Side-chain substitutions in a minibinder against calpastatin

The target was calpastatin from Alphaproteobacteria: MIKGGTKMYDLDRFIDAQDEDYETALFELKRGRKQSHWIWYIFPQLASLGYSYRAKFYGLDDLDEARAYLDHPVLGPRYLACVEILLAHADRPIRSIMGSDVDVDKLLSSLTLMQRAGGGDRITDAIALFYEGRSCPKTNETLTSM

The starting design was a 68-residue minibinder: VNFAELSDAELVTYYRQLRRDGRREEAKRLRRHIRKNYGDDGKQEFLLYYYNGASDAELAAVLAKYRQ

Co-folded model of the target and the binder:
Amino acid sequence: MIKGGTKMYDLDRFIDAQDEDYETALFELKRGRKQSHWIWYIFPQLASLGYSYRAKFYGLDDLDEARAYLDHPVLGPRYLACVEILLAHADRPIRSIMGSDVDVDKLLSSLTLMQRAGGGDRITDAIALFYEGRSCPKTNETLTSM
Amino acid sequence: VNFAELSDAELVTYYRQLRRDGRREEAKRLRRHIRKNYGDDGKQEFLLYYYNGASDAELAAVLAKYRQ
């Protein structure tokens, strides 16, 4: 965390939230069907796009924090592991995996952010496969205005 | 430590001690206790207040609000 004590929350908030939820997310994604409420901690988006306190608290402030998330020795590998599992379901529409249009949109917002943060080719592959290569307009517009 | 024997105030004091001391695995067990006994909403509001610098009294009040 670069700016402790100034509303720049420690990435540890994701570790704390993921106590049991990472294993749950991994299990559900491997089965190809999200059933529990873990989207905020596993596929975080920009904080400014969140409406609820939970979405804002578990939101990432900017590209620097997204980059720090990906570089984190626990959080980065967990994010990429979830992306790999999504890619293993290449024969299914993302709506059938995520279970709702809201979560489909949140996933794209997260993937777009992490792609912009340098998350690598597998994130690009997921956007190509599940979203026809179209990134999230709200995420791109917000990052451009930062 | 048996978390079930601790009051809300004692849970808060102990959680802060665990975090200060870097005792991450015991802190994780205490968060699991909070989720189990105060619900997911209780755990999430507790963490929100904790990361926003809430006092021990404020954190205990959050737990009391969600006691099941």

The site on the target was mostly helical and had two parts. One was a strongly acidic stretch comprising Asp10, in a loop, and Asp12, Arg13, Asp16, Ala17, Asp19, Glu20 and Asp21. The other was a largely aromatic patch made of Tyr53, Arg54, Phe57 and Tyr58. All the structures and binding effects described here were computed, not measured.

At the start, the binder met the acidic stretch with Arg19 from helix 1, with Arg24, Lys28, Arg31, Arg32 and Arg35 from helix 2, and with Lys43 and Leu47 from helix 3. Helix 3 also presented Asp40, Asp41, Gln44 and Leu48 to the aromatic patch, while its Tyr51 spanned both parts. Each mutant carried one substitution in the running best and was ranked against it.

R32A gave a better predicted binder and became the running best. On binder helix 2, Arg32 had rested against target Glu20 and formed a salt bridge with it, whereas alanine only grazed that residue. The contacts do not explain why giving up a salt bridge helped, but this charge pair was evidently dispensable.

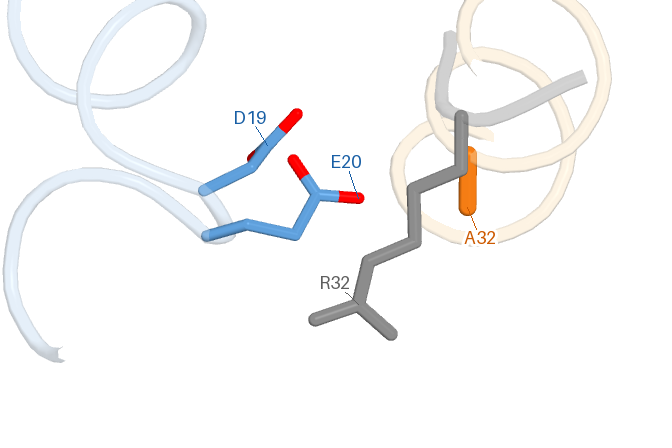
R32A beside target Asp19 and Glu20, with the old side chain in gray, the new one in orange and target residues in blue. Throughout, dashed lines are the polar contacts of just the one model drawn; the text counts only contacts that most of the models share.

With L47F, predicted binding went down sharply. Leu47, on binder helix 3, had sat against target Asp16, and with phenylalanine there the binder could not be placed reliably on the target. The rigid ring may have been too large for the space, though without a dependable structure that is only an inference. Leucine stayed.

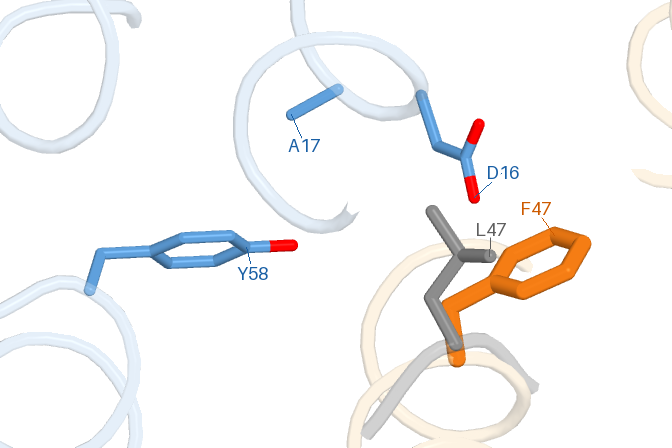
L47F with target Asp16, Ala17 and Tyr58.

The model said E45Y strengthened the interface, and the substitution was carried forward. Glu45, on binder helix 3, had made no consistent contact, and the tyrosine just brushed target Tyr53. Elsewhere, binder Arg35 gained a salt bridge to target Glu20 and recovered the one it had made to Asp21 in the starting design. The benefit could have come from those pairings, from the light aromatic contact, or from removing a negative charge from a binder facing an acidic site.

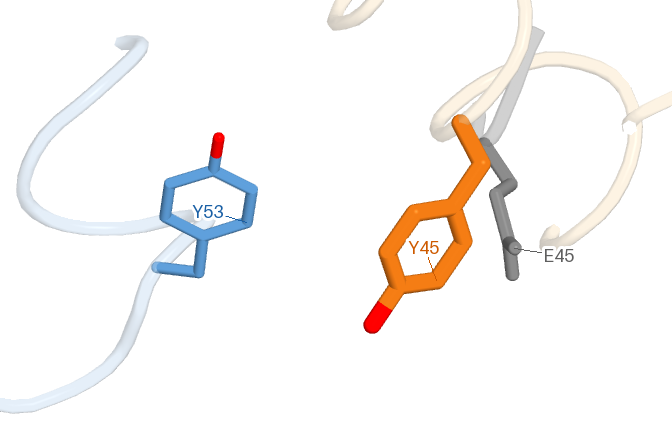
E45Y with target Tyr53.

Q44M made a far worse binder in the prediction and was dropped. In the running best, Gln44 of helix 3 lay against target Arg54 and Tyr58 and formed a hydrogen bond to Tyr58. The mutant yielded no trustworthy binding arrangement. Methionine has a similar reach but lacks the amide, so it probably surrendered the hydrogen bond without packing well enough to compensate.

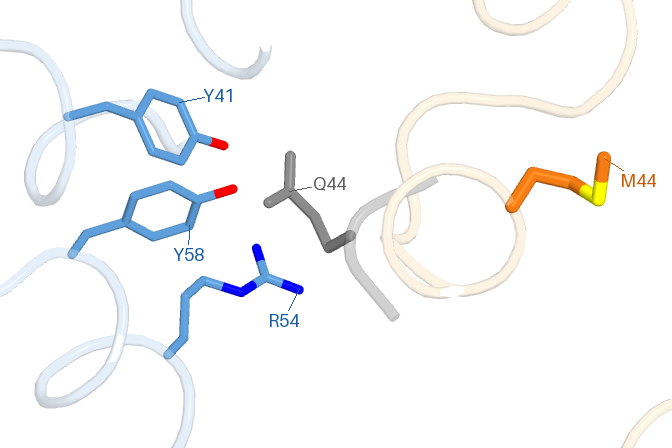
Q44M laid onto the earlier design's pose, with target Tyr41, Arg54 and Tyr58.

For L47P, computed binding fell steeply, and leucine was again retained. The contact between binder Leu47 and target Asp16 gave way to a complex with no well-defined geometry. Proline lacks the backbone amide hydrogen that a helix relies on, and it likely distorted helix 3, which carried much of the interface.

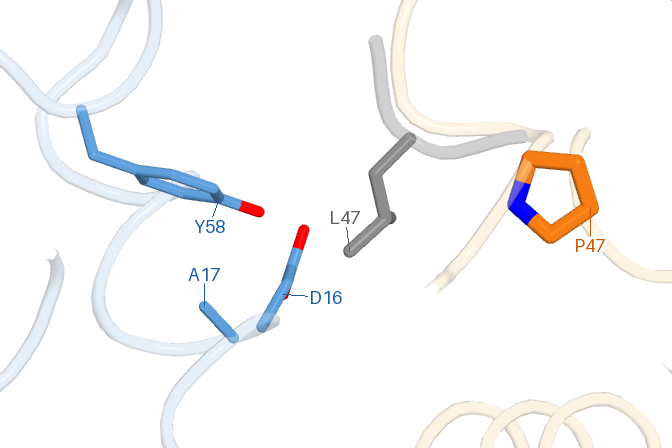
L47P superimposed on the earlier design's pose, with target Asp16, Ala17 and Tyr58.

According to the model, Q44F strengthened the interface, making this mutant the running best. The binder lost the glutamine's hydrogen bond to target Tyr58, but the ring kept the packing against Arg54 and Tyr58 and extended it to Tyr53 and Phe57. Binder Tyr45 now settled against target Tyr53 as binder Leu48 came away from it, and an unfavorable approach between binder Asp40 and target Asp21 disappeared. A broad, flat ring suits both aromatic neighbors and an arginine, which may be why phenylalanine could repay the lost hydrogen bond when methionine could not.

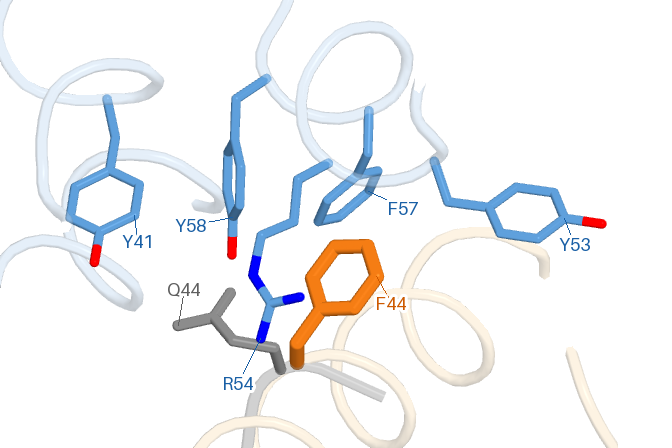
Q44F among target Tyr41, Tyr53, Arg54, Phe57 and Tyr58.

K43D produced a much poorer predicted binder and was not kept. From binder helix 3, Lys43 had formed salt bridges with target Asp19 and Glu20 and a hydrogen bond to the backbone of Asp16. Aspartate held no lasting contact. Binder Arg31 also lost its salt bridges to target Asp16 and Asp19, although it found the Asp16 backbone, and binder Arg35 came to rest on target Glu20. A short, acidic side chain here seems to have upset the surrounding charge network as well as its own pairings.

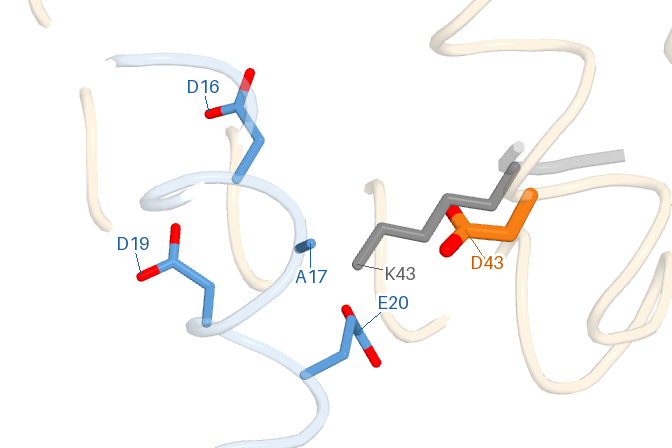
K43D with target Asp16, Ala17, Asp19 and Glu20.

After Y38H, predicted binding stayed about where it was. Neither tyrosine nor histidine at this position on binder helix 2 engaged the target steadily, so there was presumably little to gain or lose. The running best kept its tyrosine.

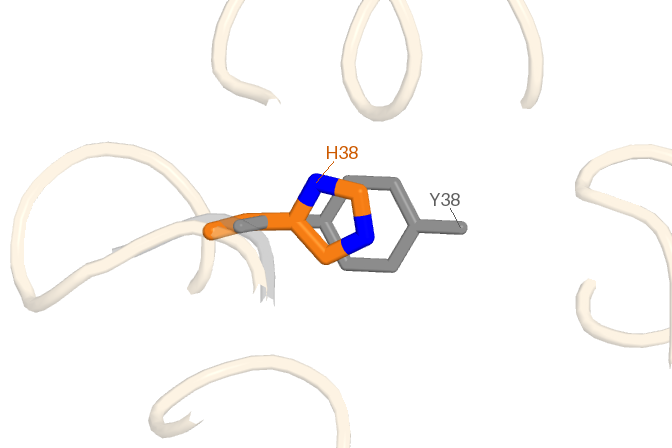
Y38H on the binder, with no target residue near enough to be drawn.

The model had L47R weakening the interface severely, so it was set aside. Where binder Leu47 had touched only target Asp16, arginine also reached Ala17 and Phe57 and formed a hydrogen bond to Tyr58. However, binder Lys43 lost its hold on the target's Asp16 backbone and on Asp19, and binder Tyr45 left target Tyr53. The long side chain apparently made room for itself at its neighbors' expense, a reminder to judge a substitution across the whole interface.

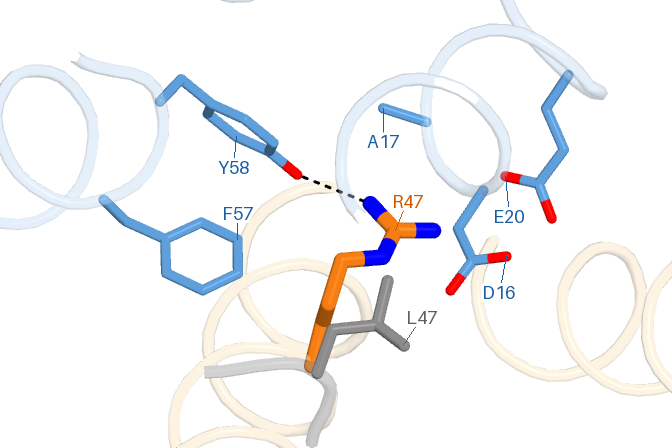
L47R with target Asp16, Ala17, Glu20, Phe57 and Tyr58.

R31P was computed to be a far worse binder and was discarded. Arg31, on binder helix 2, had lain against target Asp16 and paired with the charges of both Asp16 and Asp19, while proline merely skimmed Glu20. Binder Lys43 lost its bridge to target Asp19 too. New contacts from binder Arg24 to target Asp16 and from binder Ala32 to target Glu20 did not make up the difference. Both the missing charge and a disturbed helix could have contributed, and this mutant could not separate them.

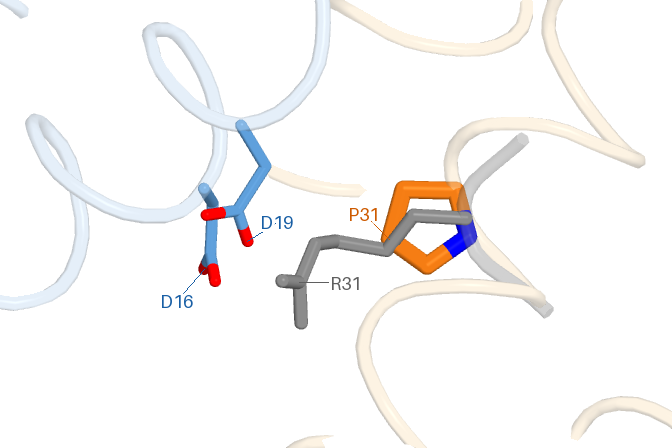
R31P with target Asp16 and Asp19.

With R24K, expected binding held roughly level, and arginine was left in place. Binder Arg24, on helix 2, had formed a salt bridge with target Asp12 in the starting design but hardly reached it in the running best. Lysine made no regular contact. Keeping the charge while losing so marginal an interaction appeared to cost little.

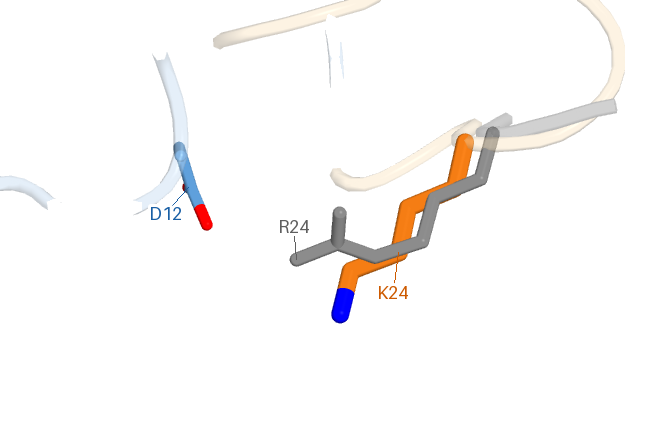
R24K with target Asp12.

In the model, L47Q left the interface about as strong as before, and it was not adopted. Glutamine replaced the leucine's packing against target Asp16 with a hydrogen bond to that residue. Meanwhile binder Lys43 lost its links to the target's Asp16 backbone and Asp19, and binder Tyr51 no longer pressed on target Asp16. The new bond may have offset those losses. Set beside phenylalanine, proline and arginine, the result suggested that moderate size and compatibility with a helix mattered more here than hydrophobicity.

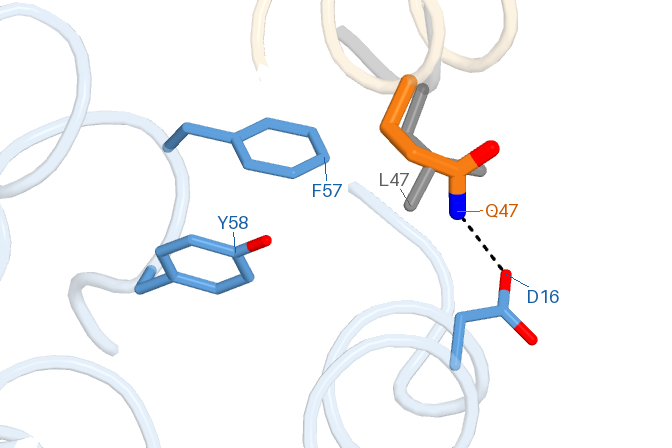
L47Q with target Asp16, Phe57 and Tyr58.

R31D gave a far weaker predicted binder and went no further. The substitution put a carboxylate close to target Asp16 and Asp19, the very residues with which binder Arg31 had formed salt bridges. Binder Lys43 also parted from target Asp19 and binder Tyr45 from target Tyr53, though binder Arg35 gained packing against target Glu20. Attraction turned into repulsion is the simplest reading.

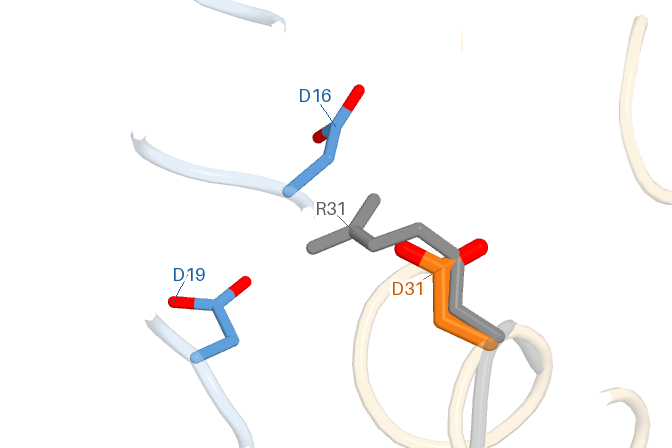
R31D with target Asp16 and Asp19.

With F44L, computed binding dropped a long way, and phenylalanine stayed. Binder Phe44 had contacted target Tyr53, Arg54, Phe57 and Tyr58, but the leucine mutant found no convincing position on the target. As with methionine, being hydrophobic was apparently not enough. A smaller, branched side chain offers neither the ring's flat face nor the hydrogen bond of the original glutamine.

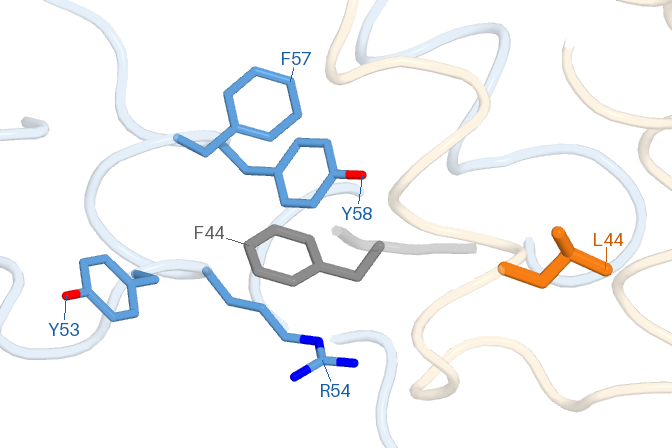
F44L laid onto the earlier design's pose, with target Tyr53, Arg54, Phe57 and Tyr58.

The model indicated that R35D weakened the interface greatly, so arginine was retained. Arg35, on binder helix 2, had bridged to target Glu20 and Asp21, and aspartate instead brought a like charge near Glu20. Binder Lys43 lost its bonds to the target's Asp16 backbone and Asp19, and binder Leu47 lifted off target Asp16. A salt bridge gained between binder Asp40 and target Arg54 did not rescue the mutant. Repulsion at one end of the acidic stretch probably loosened the fit further along it.

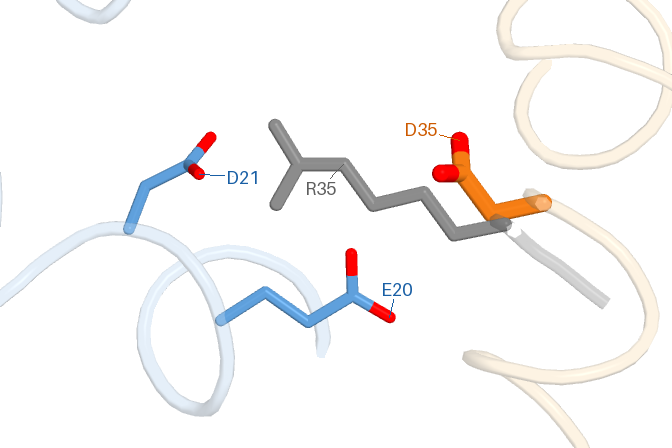
R35D with target Glu20 and Asp21.

F44R came out as a much worse binder in the calculation and was rejected. With the binder's ring gone from the target's aromatic patch, no reliable complex emerged. Arginine can stack on aromatic residues, but here it would also bring a positive charge up to target Arg54, which plausibly outweighed any such benefit.

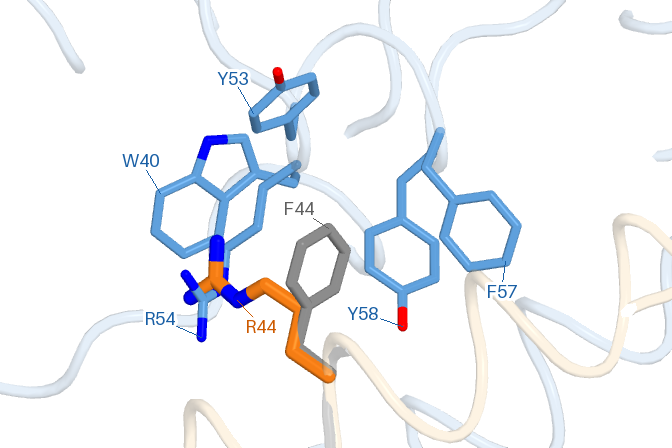
F44R superimposed on the earlier design's pose, with target Trp40, Tyr53, Arg54, Phe57 and Tyr58.

For D40Y, predicted binding stayed essentially put, and the running best was unchanged. Asp40, on binder helix 3, had made only glancing contact with target Arg54. Tyrosine leaned on target Arg54 and His37 and formed a hydrogen bond to the His37 backbone, while binder Lys43 lost its salt bridge to target Glu20. The added contact at the rim may have been worth little, or been cancelled by that loss.

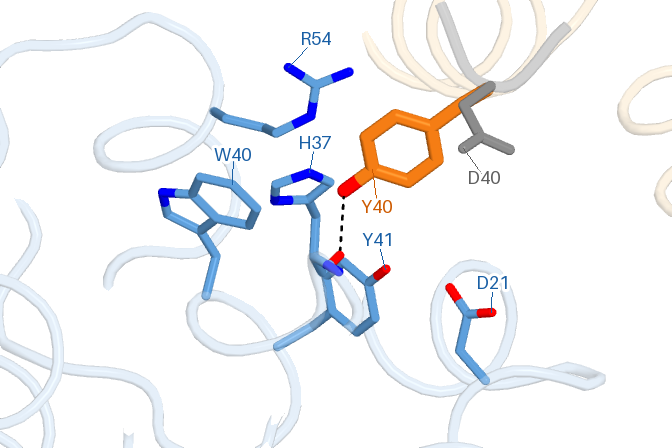
D40Y with target Asp21, His37, Trp40, Tyr41 and Arg54.

The model said R31M weakened the interface by a wide margin, and it was not carried forward. Methionine kept none of binder Arg31's contacts with target Asp16 and Asp19, and the binder shifted on the target. Its Arg24 and Lys28 took up salt bridges to target Asp16 and Asp19, respectively, but its Lys43 lost contacts with both and its Leu47 left Asp16. Because methionine is comfortable in a helix and carries no repelling charge, this suggested that losing the arginine's own interactions was enough to do serious harm.

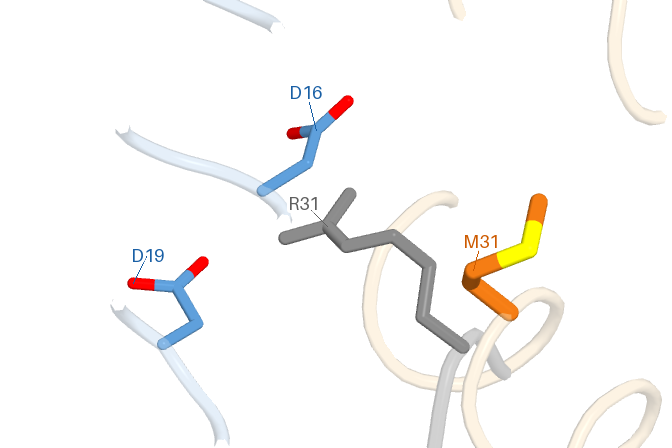
R31M with target Asp16 and Asp19.

The best design overall combined R32A, E45Y and Q44F. It ranked far above the start in predicted binding, and its interface was modelled with confidence.

Its sequence was: VNFAELSDAELVTYYRQLRRDGRREEAKRLRAHIRKNYGDDGKFYFLLYYYNGASDAELAAVLAKYRQ

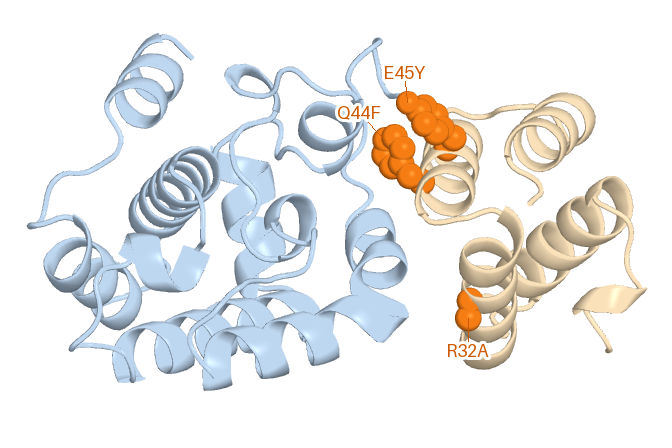
The whole final complex, with the target in pale blue, the binder in pale orange and the side chains that differ from the start as orange spheres.

Against this target, the predictions favored positive side chains placed precisely along the acidic stretch: binder Arg31 facing target Asp16 and Asp19, binder Arg35 facing Glu20 and Asp21, and binder Lys43 facing Asp19, Glu20 and the Asp16 backbone. Aspartate at any of these positions was very costly, as was neutral methionine at 31. Not every arginine was needed, since alanine did better at binder position 32 and lysine served about equally at 24.

On the aromatic patch, the predictions favored phenylalanine at binder position 44, supported by tyrosine at 45 against target Tyr53. Glutamine was a workable second choice at 44, whereas methionine, leucine and arginine were residues to avoid. Binder position 47 called for a medium-sized, uncharged side chain, leucine or glutamine, and did poorly with phenylalanine or arginine. Proline was strongly disfavored at both 31 and 47, within the contacting helices, while the changes tried at 38 and 40 made little difference. The binder's Arg19, Lys28, Asp41, Leu48 and extensively engaged Tyr51 also belonged to the final predicted interface, but they were never varied, so their preferences remained untested.